# Mutating an antibody Fv against a mycobacterial carrier domain

The target was a carrier domain-containing protein from Mycobacterium sp. shizuoka-1.

Target sequence (residues unprefixed): MGTVDEKMNAAIRSALRLDSSVDLTTLEYHESPGWDSVGHMALVAALELEFDCMLDTDEILEMNSYARITSIMAGHV

Starting Fv (heavy chain H:, light chain L:, each numbered sequentially): VH: EVQLVESGGGLVQPGGSLRLSCAASGFDLFFSIIHWVRQAPGKGLEWVASIIPILDDISYADSVKGRFTISADTSKNTAYLQMNSLRAEDTAVYYCARSGLTLRERQKPYWGQGTLVTVSS VL: DIQMTQSPSSLSASVGDRVTITCRASQSISNNVAWYQQKPGKAPKLLIYSASTLASGVPSRFSGSRSGTDFTLTISSLQPEDFATYYCQQFRYSSGALLTFGQGTKVEIK

Backbone model:
């Protein structure tokens, strides 16, 4: 697990208010507690802050699971 | 129009308390990063505290941890700095500043006019 | 924590002079640097953000540049209204302290 994954995971836990007991790899939009519309806005903000980047509209709309977050953020390393 | 208006400064004895307010207009505090920055007379700018309401994320400078509390009331679009156990070295003009959450907006904070806090016997 | 080391602490210059102020970050911060002008009794005024982008309404005689962790503010031809104190400032969420300022550079009339 590289430094990119550590930053990404920290941002996800902060934005969605998830403690260490939650397995992040199972997260899905509107399935997981806290990942509703407001949680999604917080998630995008946290990721943009951690990576000093700007996510485009397609990326924000497609970001609906942990696997998608990982794939998208790999392009912002 | 974006505006930040600080208030609540004044003269206070060492060990005393003050609460500063930063009333915001022209933008939504919830989607912002709000900073308190202070400047002692004749000195440089010193960051004090920040809050990111959407993330419920708060940070403090070491010099104020345990004595100052930053908060936000998004329904009033106002941020606060509660300052307790004040010391002479806390004497400064206190500015609030706003950064947006986007990359472009984060790098260009907007500043209020400042409010003076004097801690003196 | 990121330290921003600004130099010089003061300088004297004449109208028309080229002025250069330097700020060095203690670690990589990409282009996350702003430059401010401050006059007595006033809030800081943004001049440059993202290391080199001129803020709206700021005269073109102001410019900013980056080389690694070294950041430079240049005033190409100093004007009477430019006598002020200048600060560099970094913002980076993942670096601990969210804002860090250089110590300031007072530009005085010679």
């Amino acid at each position: 697990m590289g430094t990119v994954d550590e930053k990404m995971n920290a941002a996800i836990r902060s934005a969605l208010r998830l403690d260490s007991s939650v397995d992040l790899t199972t997260l899905e939009y509107h399935e997981s507690p806290g990942w509703d519309s407001v949680g999604h806005m917080a998630l995008v903000a946290a990721l943009e802050l951690e990576f000093d980047c700007m996510l485009d509209t397609d990326e924000i709309l497609e970001m609906n699971s942990y696997a998608r977050i990982t794939s998208i953020m790999a392009g912002h390393v | 129009e974006v505006q930040l208006v600080e208030s609540g400064g004044g003269l206070v004895q060492p060990g005393g308390s003050l609460r500063l307010s930063c009333a915001a207009s022209g933008f939504d505090l919830f989607f912002s990063i709000i900073h308190w920055v202070r400047q002692a007379p004749g000195k440089g700018l010193e960051w004090v505290a920040s809050i990111i309401p959407i993330l419920d994320d708060i940070s403090y400078a070491d010099s104020v941890k345990g004595r100052f509390t930053i908060s936000a009331d998004t329904s009033k679009n106002t941020a606060y700095l509660q300052m307790n156990s004040l010391r002479a070295e806390d004497t400064a003009v206190y500015y609030c500043a706003r950064s947006g959450l986007t990359l472009r907006e984060r790098q260009k904070p907007y500043w209020g006019q400042g409010t003076l806090v004097t801690v003196s016997s | 924590d990121i330290q921003m080391t600004q130099s010089p602490s003061s300088l004297s210059a004449s109208v028309g002079d080229r002025v250069t102020i330097t700020c060095r970050a203690s670690q990589s911060i990409s282009n996350n640097v702003a430059w401010y002008q401050q006059k007595p009794g006033k809030a800081p005024k943004l001049l440059i953000y993202s290391a080199s982008t001129l803020a709206s309404g700021v005269p073109s005689r102001f410019s900013g540049s980056r080389s690694g962790t070294d950041f430079t503010l240049t005033i190409s031809s100093l004007q009477p209204e430019d006598f002020a104190t200048y600060y560099c400032q970094q913002f980076r969420y993942s670096s601990g302290a969210l804002l860090t300022f250089g110590q300031g550079t007072k530009v005085e009339i010679k």

All structures and binding outcomes here were computed predictions, not measurements.

Variant 1. The model said H:L103→K strengthened the interface with the target. This CDR-H3 leucine had packed against the target's loop residues D52 and C53. Lysine gave up C53 but stayed against D52 and formed a salt bridge with it, probably a better match for an acidic neighbor. This variant became the running best.

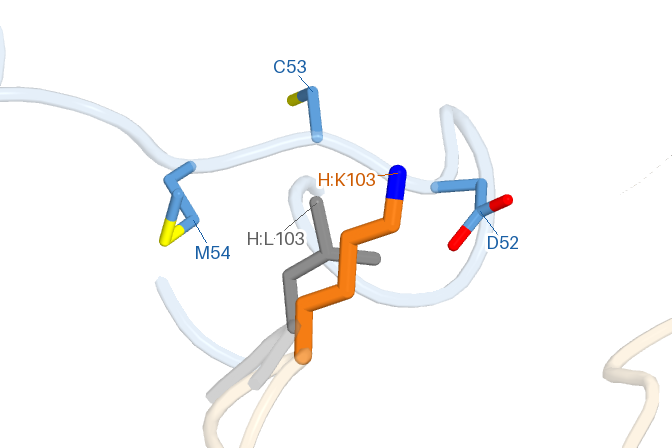
H:L103→K beside D52, C53 and M54, with the old side chain gray, the new one orange and target residues blue. The close-ups each come from a single predicted structure, whose polar contacts are dashed; the discussion ignores those that don't recur across predictions.

Variant 2. With H:I54→F/L:N32→Y in place, predicted engagement was far worse than by the running best. In CDR-H2, H:I54 had packed on M41 and A42 and hydrogen-bonded to R17 through its backbone, while L:N32 in CDR-L1 had hydrogen-bonded to D52. The variant could not be placed reliably. Either new ring may have crowded its site, and both mutations were dropped.

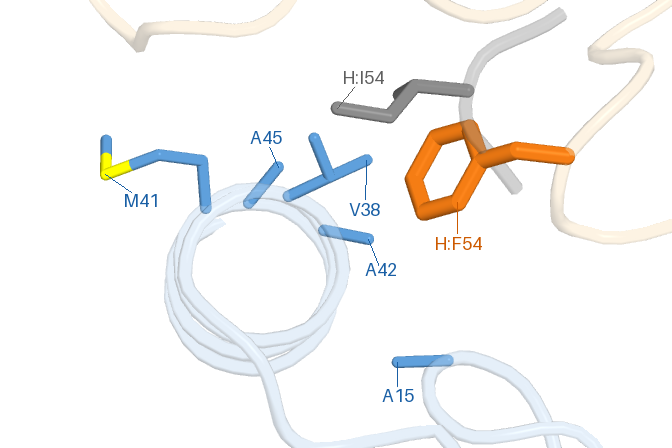
H:I54→F with A15, V38, M41, A42 and A45.

Variant 3. The L:Y93→F variant's engagement with the target likely faded. The CDR-L3 tyrosine had lain against L49 and E50, whereas phenylalanine kept only L49. A new salt bridge from H:D56 to R17 did not compensate. The hydroxyl seemed to suit this polar end of the helix, and tyrosine stayed.

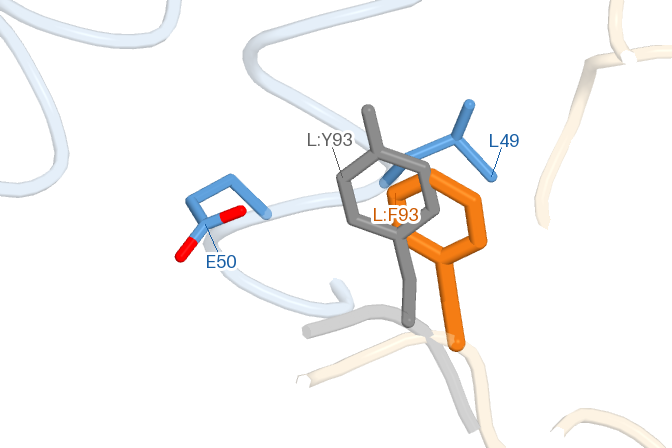
L:Y93→F with L49 and E50.

Variant 4. The binder with L:N32→S/L:Y93→I was expected to bind far less avidly than the running best, and no dependable pose emerged. Shorter side chains may have fallen short of both D52 and the L49/E50 patch, though their effects could not be separated. Neither was kept.

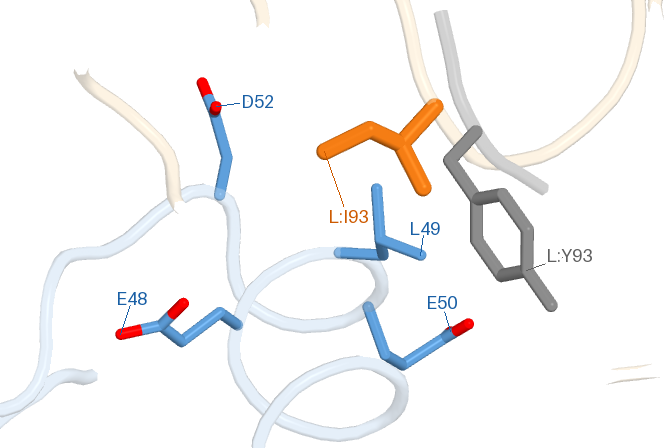
L:Y93→I with E48, L49, E50 and D52.

Variant 5. The modelled interaction made by the H:F30→L/H:I52→A variant lost strength against the running best. In CDR-H1, H:F30 had packed on V38, but leucine only grazed R17. H:52 brushed L49 before and after. The binder shifted, gaining contacts with A42, A45 and A46 while H:I54 lost R17 and M41 and H:L55 lost A15. The smaller side chains perhaps braced the loops less well and were discarded.

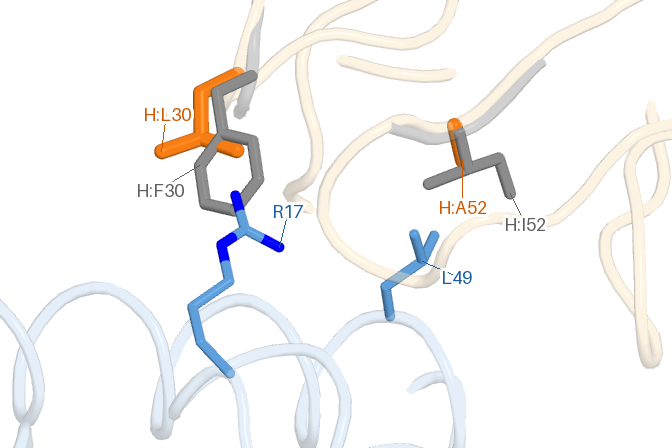
H:F30→L/H:I52→A with R17 and L49, the old binder laid onto the new pose.

Variant 6. The model said H:D56→G left the interface about as strong as before. Both aspartate and glycine at this CDR-H2 position only skimmed R17, suggesting that the side chain contributed little at this stage. The running best kept its aspartate.

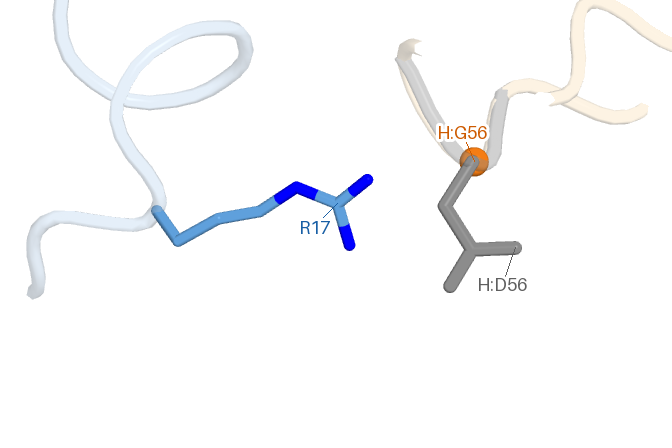
H:D56→G with R17.

Variant 7. With H:F31→I/H:R106→F in place, the target was predicted to be engaged far worse than by the running best. H:F31 in CDR-H1 had packed on M41, and H:R106 in CDR-H3 had packed on L49 and formed a salt bridge with D52. No trustworthy complex was found. Removing a positive charge beside an acidic patch was one plausible cause, and removing the ring over M41 another. Both original residues stayed.

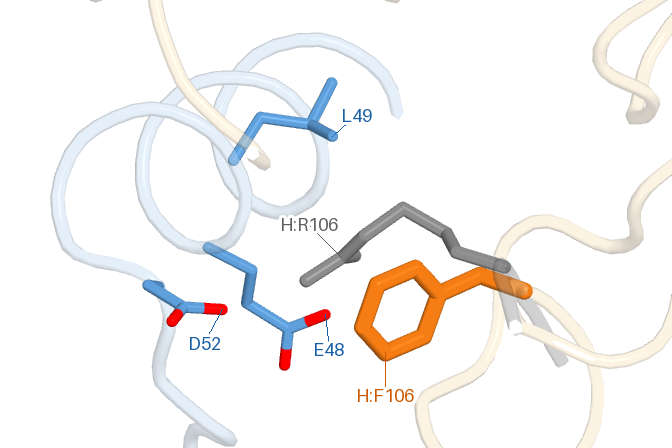
H:R106→F with E48, L49 and D52, the variant laid onto the earlier design's pose.

Variant 8. The H:L55→F/L:Y93→F variant's engagement likely fell sharply. H:L55 in CDR-H2 had rested on A15, A42 and A46, and L:Y93 on L49 and E50. The light-chain mutation had already been unfavorable alone, but without a credible pose, contacts could not explain the larger drop. The pair was set aside.

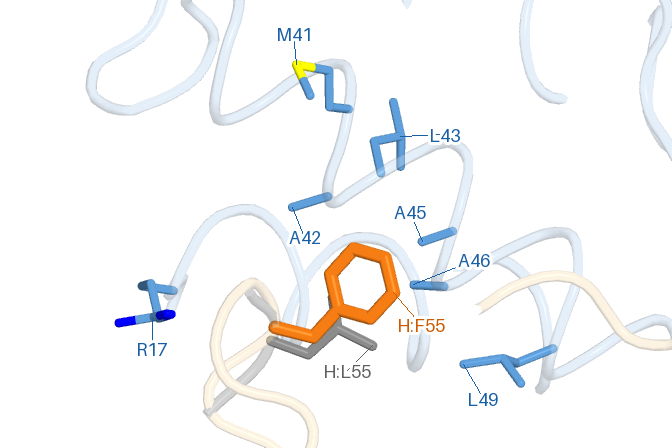
H:L55→F with R17, M41, A42, L43, A45, A46 and L49, the variant laid onto the earlier design's pose.

Variant 9. The binder with H:P53→A/H:L55→A was predicted to bind much less avidly than the running best, and its placement was uncertain. H:P53 had hardly touched R17 but may have held CDR-H2 in shape. Alanine at H:55 was probably too short to reach the target's own small A15, A42 and A46. Neither mutation was retained.

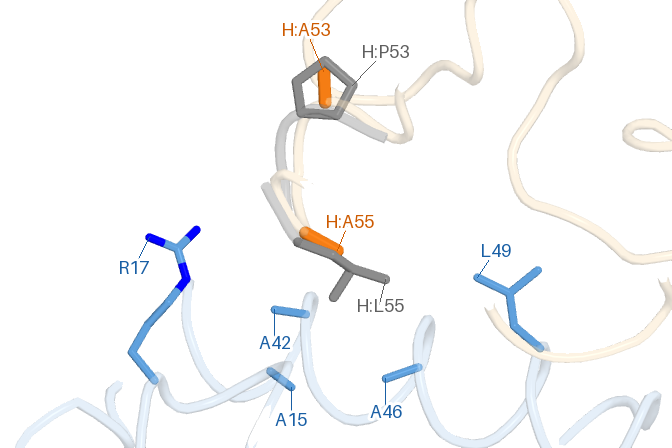
H:P53→A/H:L55→A with A15, R17, A42, A46 and L49, the variant laid onto the earlier design's pose.

Variant 10. The interaction made by the L:F91→V/L:Y93→F variant was computed to be weaker than that of the running best. In CDR-L3, L:F91 had packed on L49, but the shorter valine made no lasting target contact. Phenylalanine at L:93 again kept L49 and lost E50, which alone could have accounted for a decline. Both were rejected.

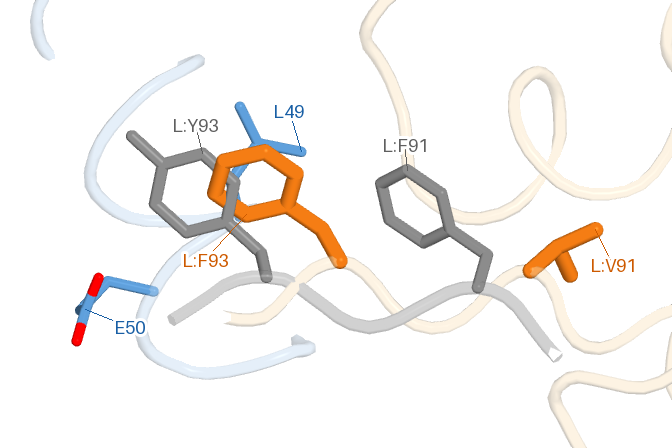
L:F91→V/L:Y93→F with L49 and E50.

Variant 11. The model said H:L55→I/H:R104→I weakened the interface. Isoleucine at H:55 preserved the packing on A15, A42 and A46. At H:104 in CDR-H3, isoleucine packed on M54, which arginine had only brushed. These contacts did not explain the loss, and the running best stood.

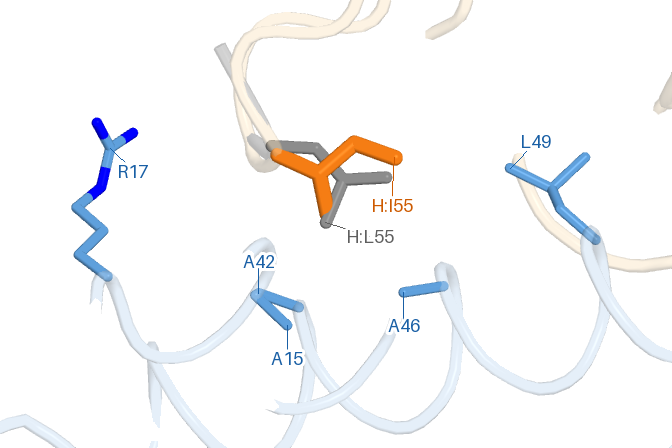
H:L55→I with A15, R17, A42, A46 and L49.

Variant 12. With H:L55→F/H:T102→L in place, the target was engaged better in the model than by the running best. Phenylalanine left A15, kept A42 and A46, and reached A45 and L49. In CDR-H3, H:T102 had made no stable contact, whereas leucine packed on M41, V44 and A45. H:K103 gained M54 and a backbone hydrogen bond to E48, and H:F31 took over V38 from H:F30. H:I54 lost M41, and H:R106 lost its salt bridge to D52. Fuller coverage of the hydrophobic helix face probably outweighed these losses, and both mutations entered the new running best.

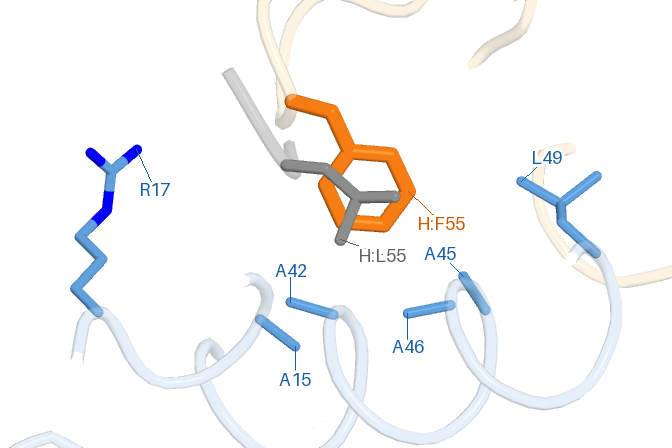
H:L55→F with A15, R17, A42, A45, A46 and L49.

Variant 13. The H:L102→W variant's engagement likely remained steady. Tryptophan covered M41, V44 and A45 as leucine had, and added a hydrogen bond to the M41 backbone, while H:F31 lost V38. The site apparently accepted extra bulk without rewarding it, and leucine stayed.

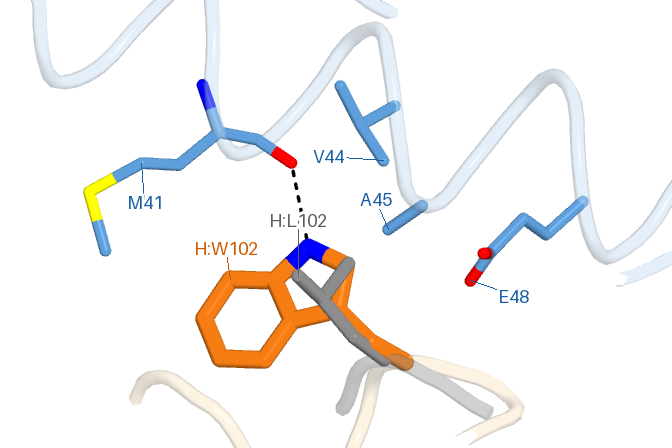
H:L102→W with M41, V44, A45 and E48.

Variant 14. The binder with H:F55→L/H:R104→Y was expected to bind far less avidly than the running best. Leucine kept A42 and A46 but lost A45 and L49. H:R104 had by now hydrogen-bonded to the backbone of the target's L55, whereas tyrosine merely grazed M54. H:L102 also lost M41 and A45, and L:S30 lost a hydrogen bond to D52. New contacts from H:I54 to M41 and L:R92 to D52 evidently fell short of offsetting this, and both mutations were dropped.

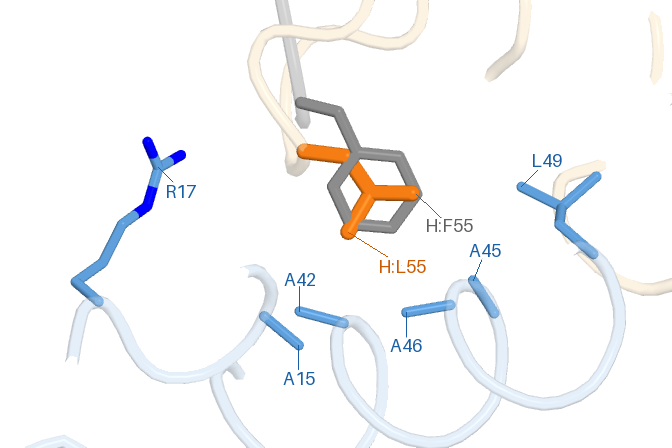
H:F55→L with A15, R17, A42, A45, A46 and L49.

Variant 15. The predicted interaction made by the L:Y93→L variant lost much of the running best's strength. Tyrosine had packed on L49, and with leucine no convincing pose was found. Since phenylalanine alone had cost less, albeit in an earlier background, the aromatic ring itself seemed to matter. Tyrosine was retained.

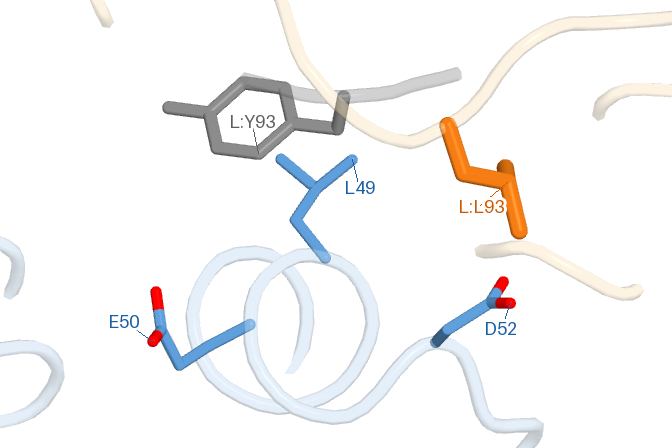
L:Y93→L with L49, E50 and D52.

Variant 16. The model said H:F55→M/L:L98→I strengthened the interface. Methionine released A42 but held A45, A46 and L49, while L:98 in CDR-L3 had no persistent target contact with either side chain. H:F30 took V38 back from H:F31, and H:I54 gained V38 and M41. The flexible methionine may have let neighboring residues settle onto the helix, though an indirect effect of L:I98 could not be excluded. Both were carried forward.

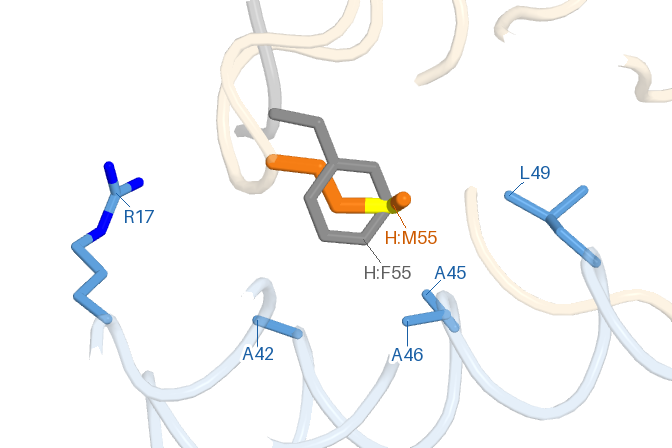
H:F55→M with R17, A42, A45, A46 and L49.

Variant 16 was the best overall, combining H:L55→M/H:T102→L/H:L103→K/L:L98→I. It was predicted to bind far better than the starting Fv, with a confidently modelled interface.

Final sequence: VH: EVQLVESGGGLVQPGGSLRLSCAASGFDLFFSIIHWVRQAPGKGLEWVASIIPIMDDISYADSVKGRFTISADTSKNTAYLQMNSLRAEDTAVYYCARSGLLKRERQKPYWGQGTLVTVSS VL: DIQMTQSPSSLSASVGDRVTITCRASQSISNNVAWYQQKPGKAPKLLIYSASTLASGVPSRFSGSRSGTDFTLTISSLQPEDFATYYCQQFRYSSGAILTFGQGTKVEIK

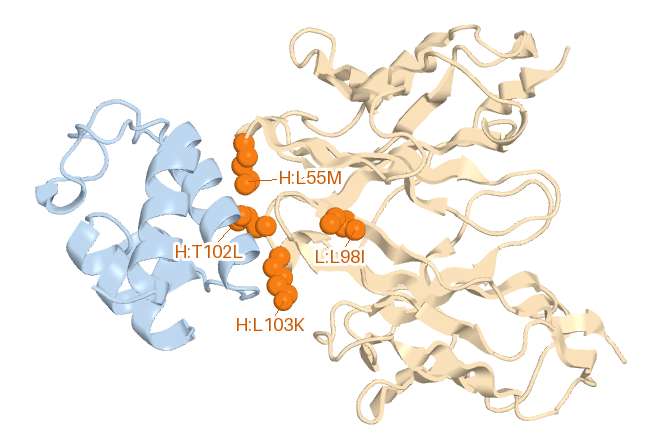
The final complex, with the target pale blue, the binder pale orange and side chains that differ from the start as orange spheres.

The predictions favored hydrophobic coverage of the target helix from V38 to L49. H:F30, H:F31 and H:I54 covered its V38 end, while H:L101 and H:L102 covered its middle. Leucine and tryptophan served about equally at H:102. At H:55, methionine or phenylalanine reached both A45 and L49 in the best designs, and the aromatic L:F91 and L:Y93 also met L49.

Around that core, the predictions favored matching charges and hydrogen bonds: H:K103 and L:N32 at D52, H:R106 at E48, H:R104 at the target's L55 backbone, and the H:I54 backbone at R17. H:D56 also paired with R17, though it had earlier appeared dispensable.

The clearest thing to avoid was replacing L:Y93. Variants that shrank H:F30, H:F31 or L:F91, put alanine at H:55, or replaced H:I54, H:R104, H:R106 or L:N32 were also disfavored, but each carried a second mutation, so those warnings were less certain.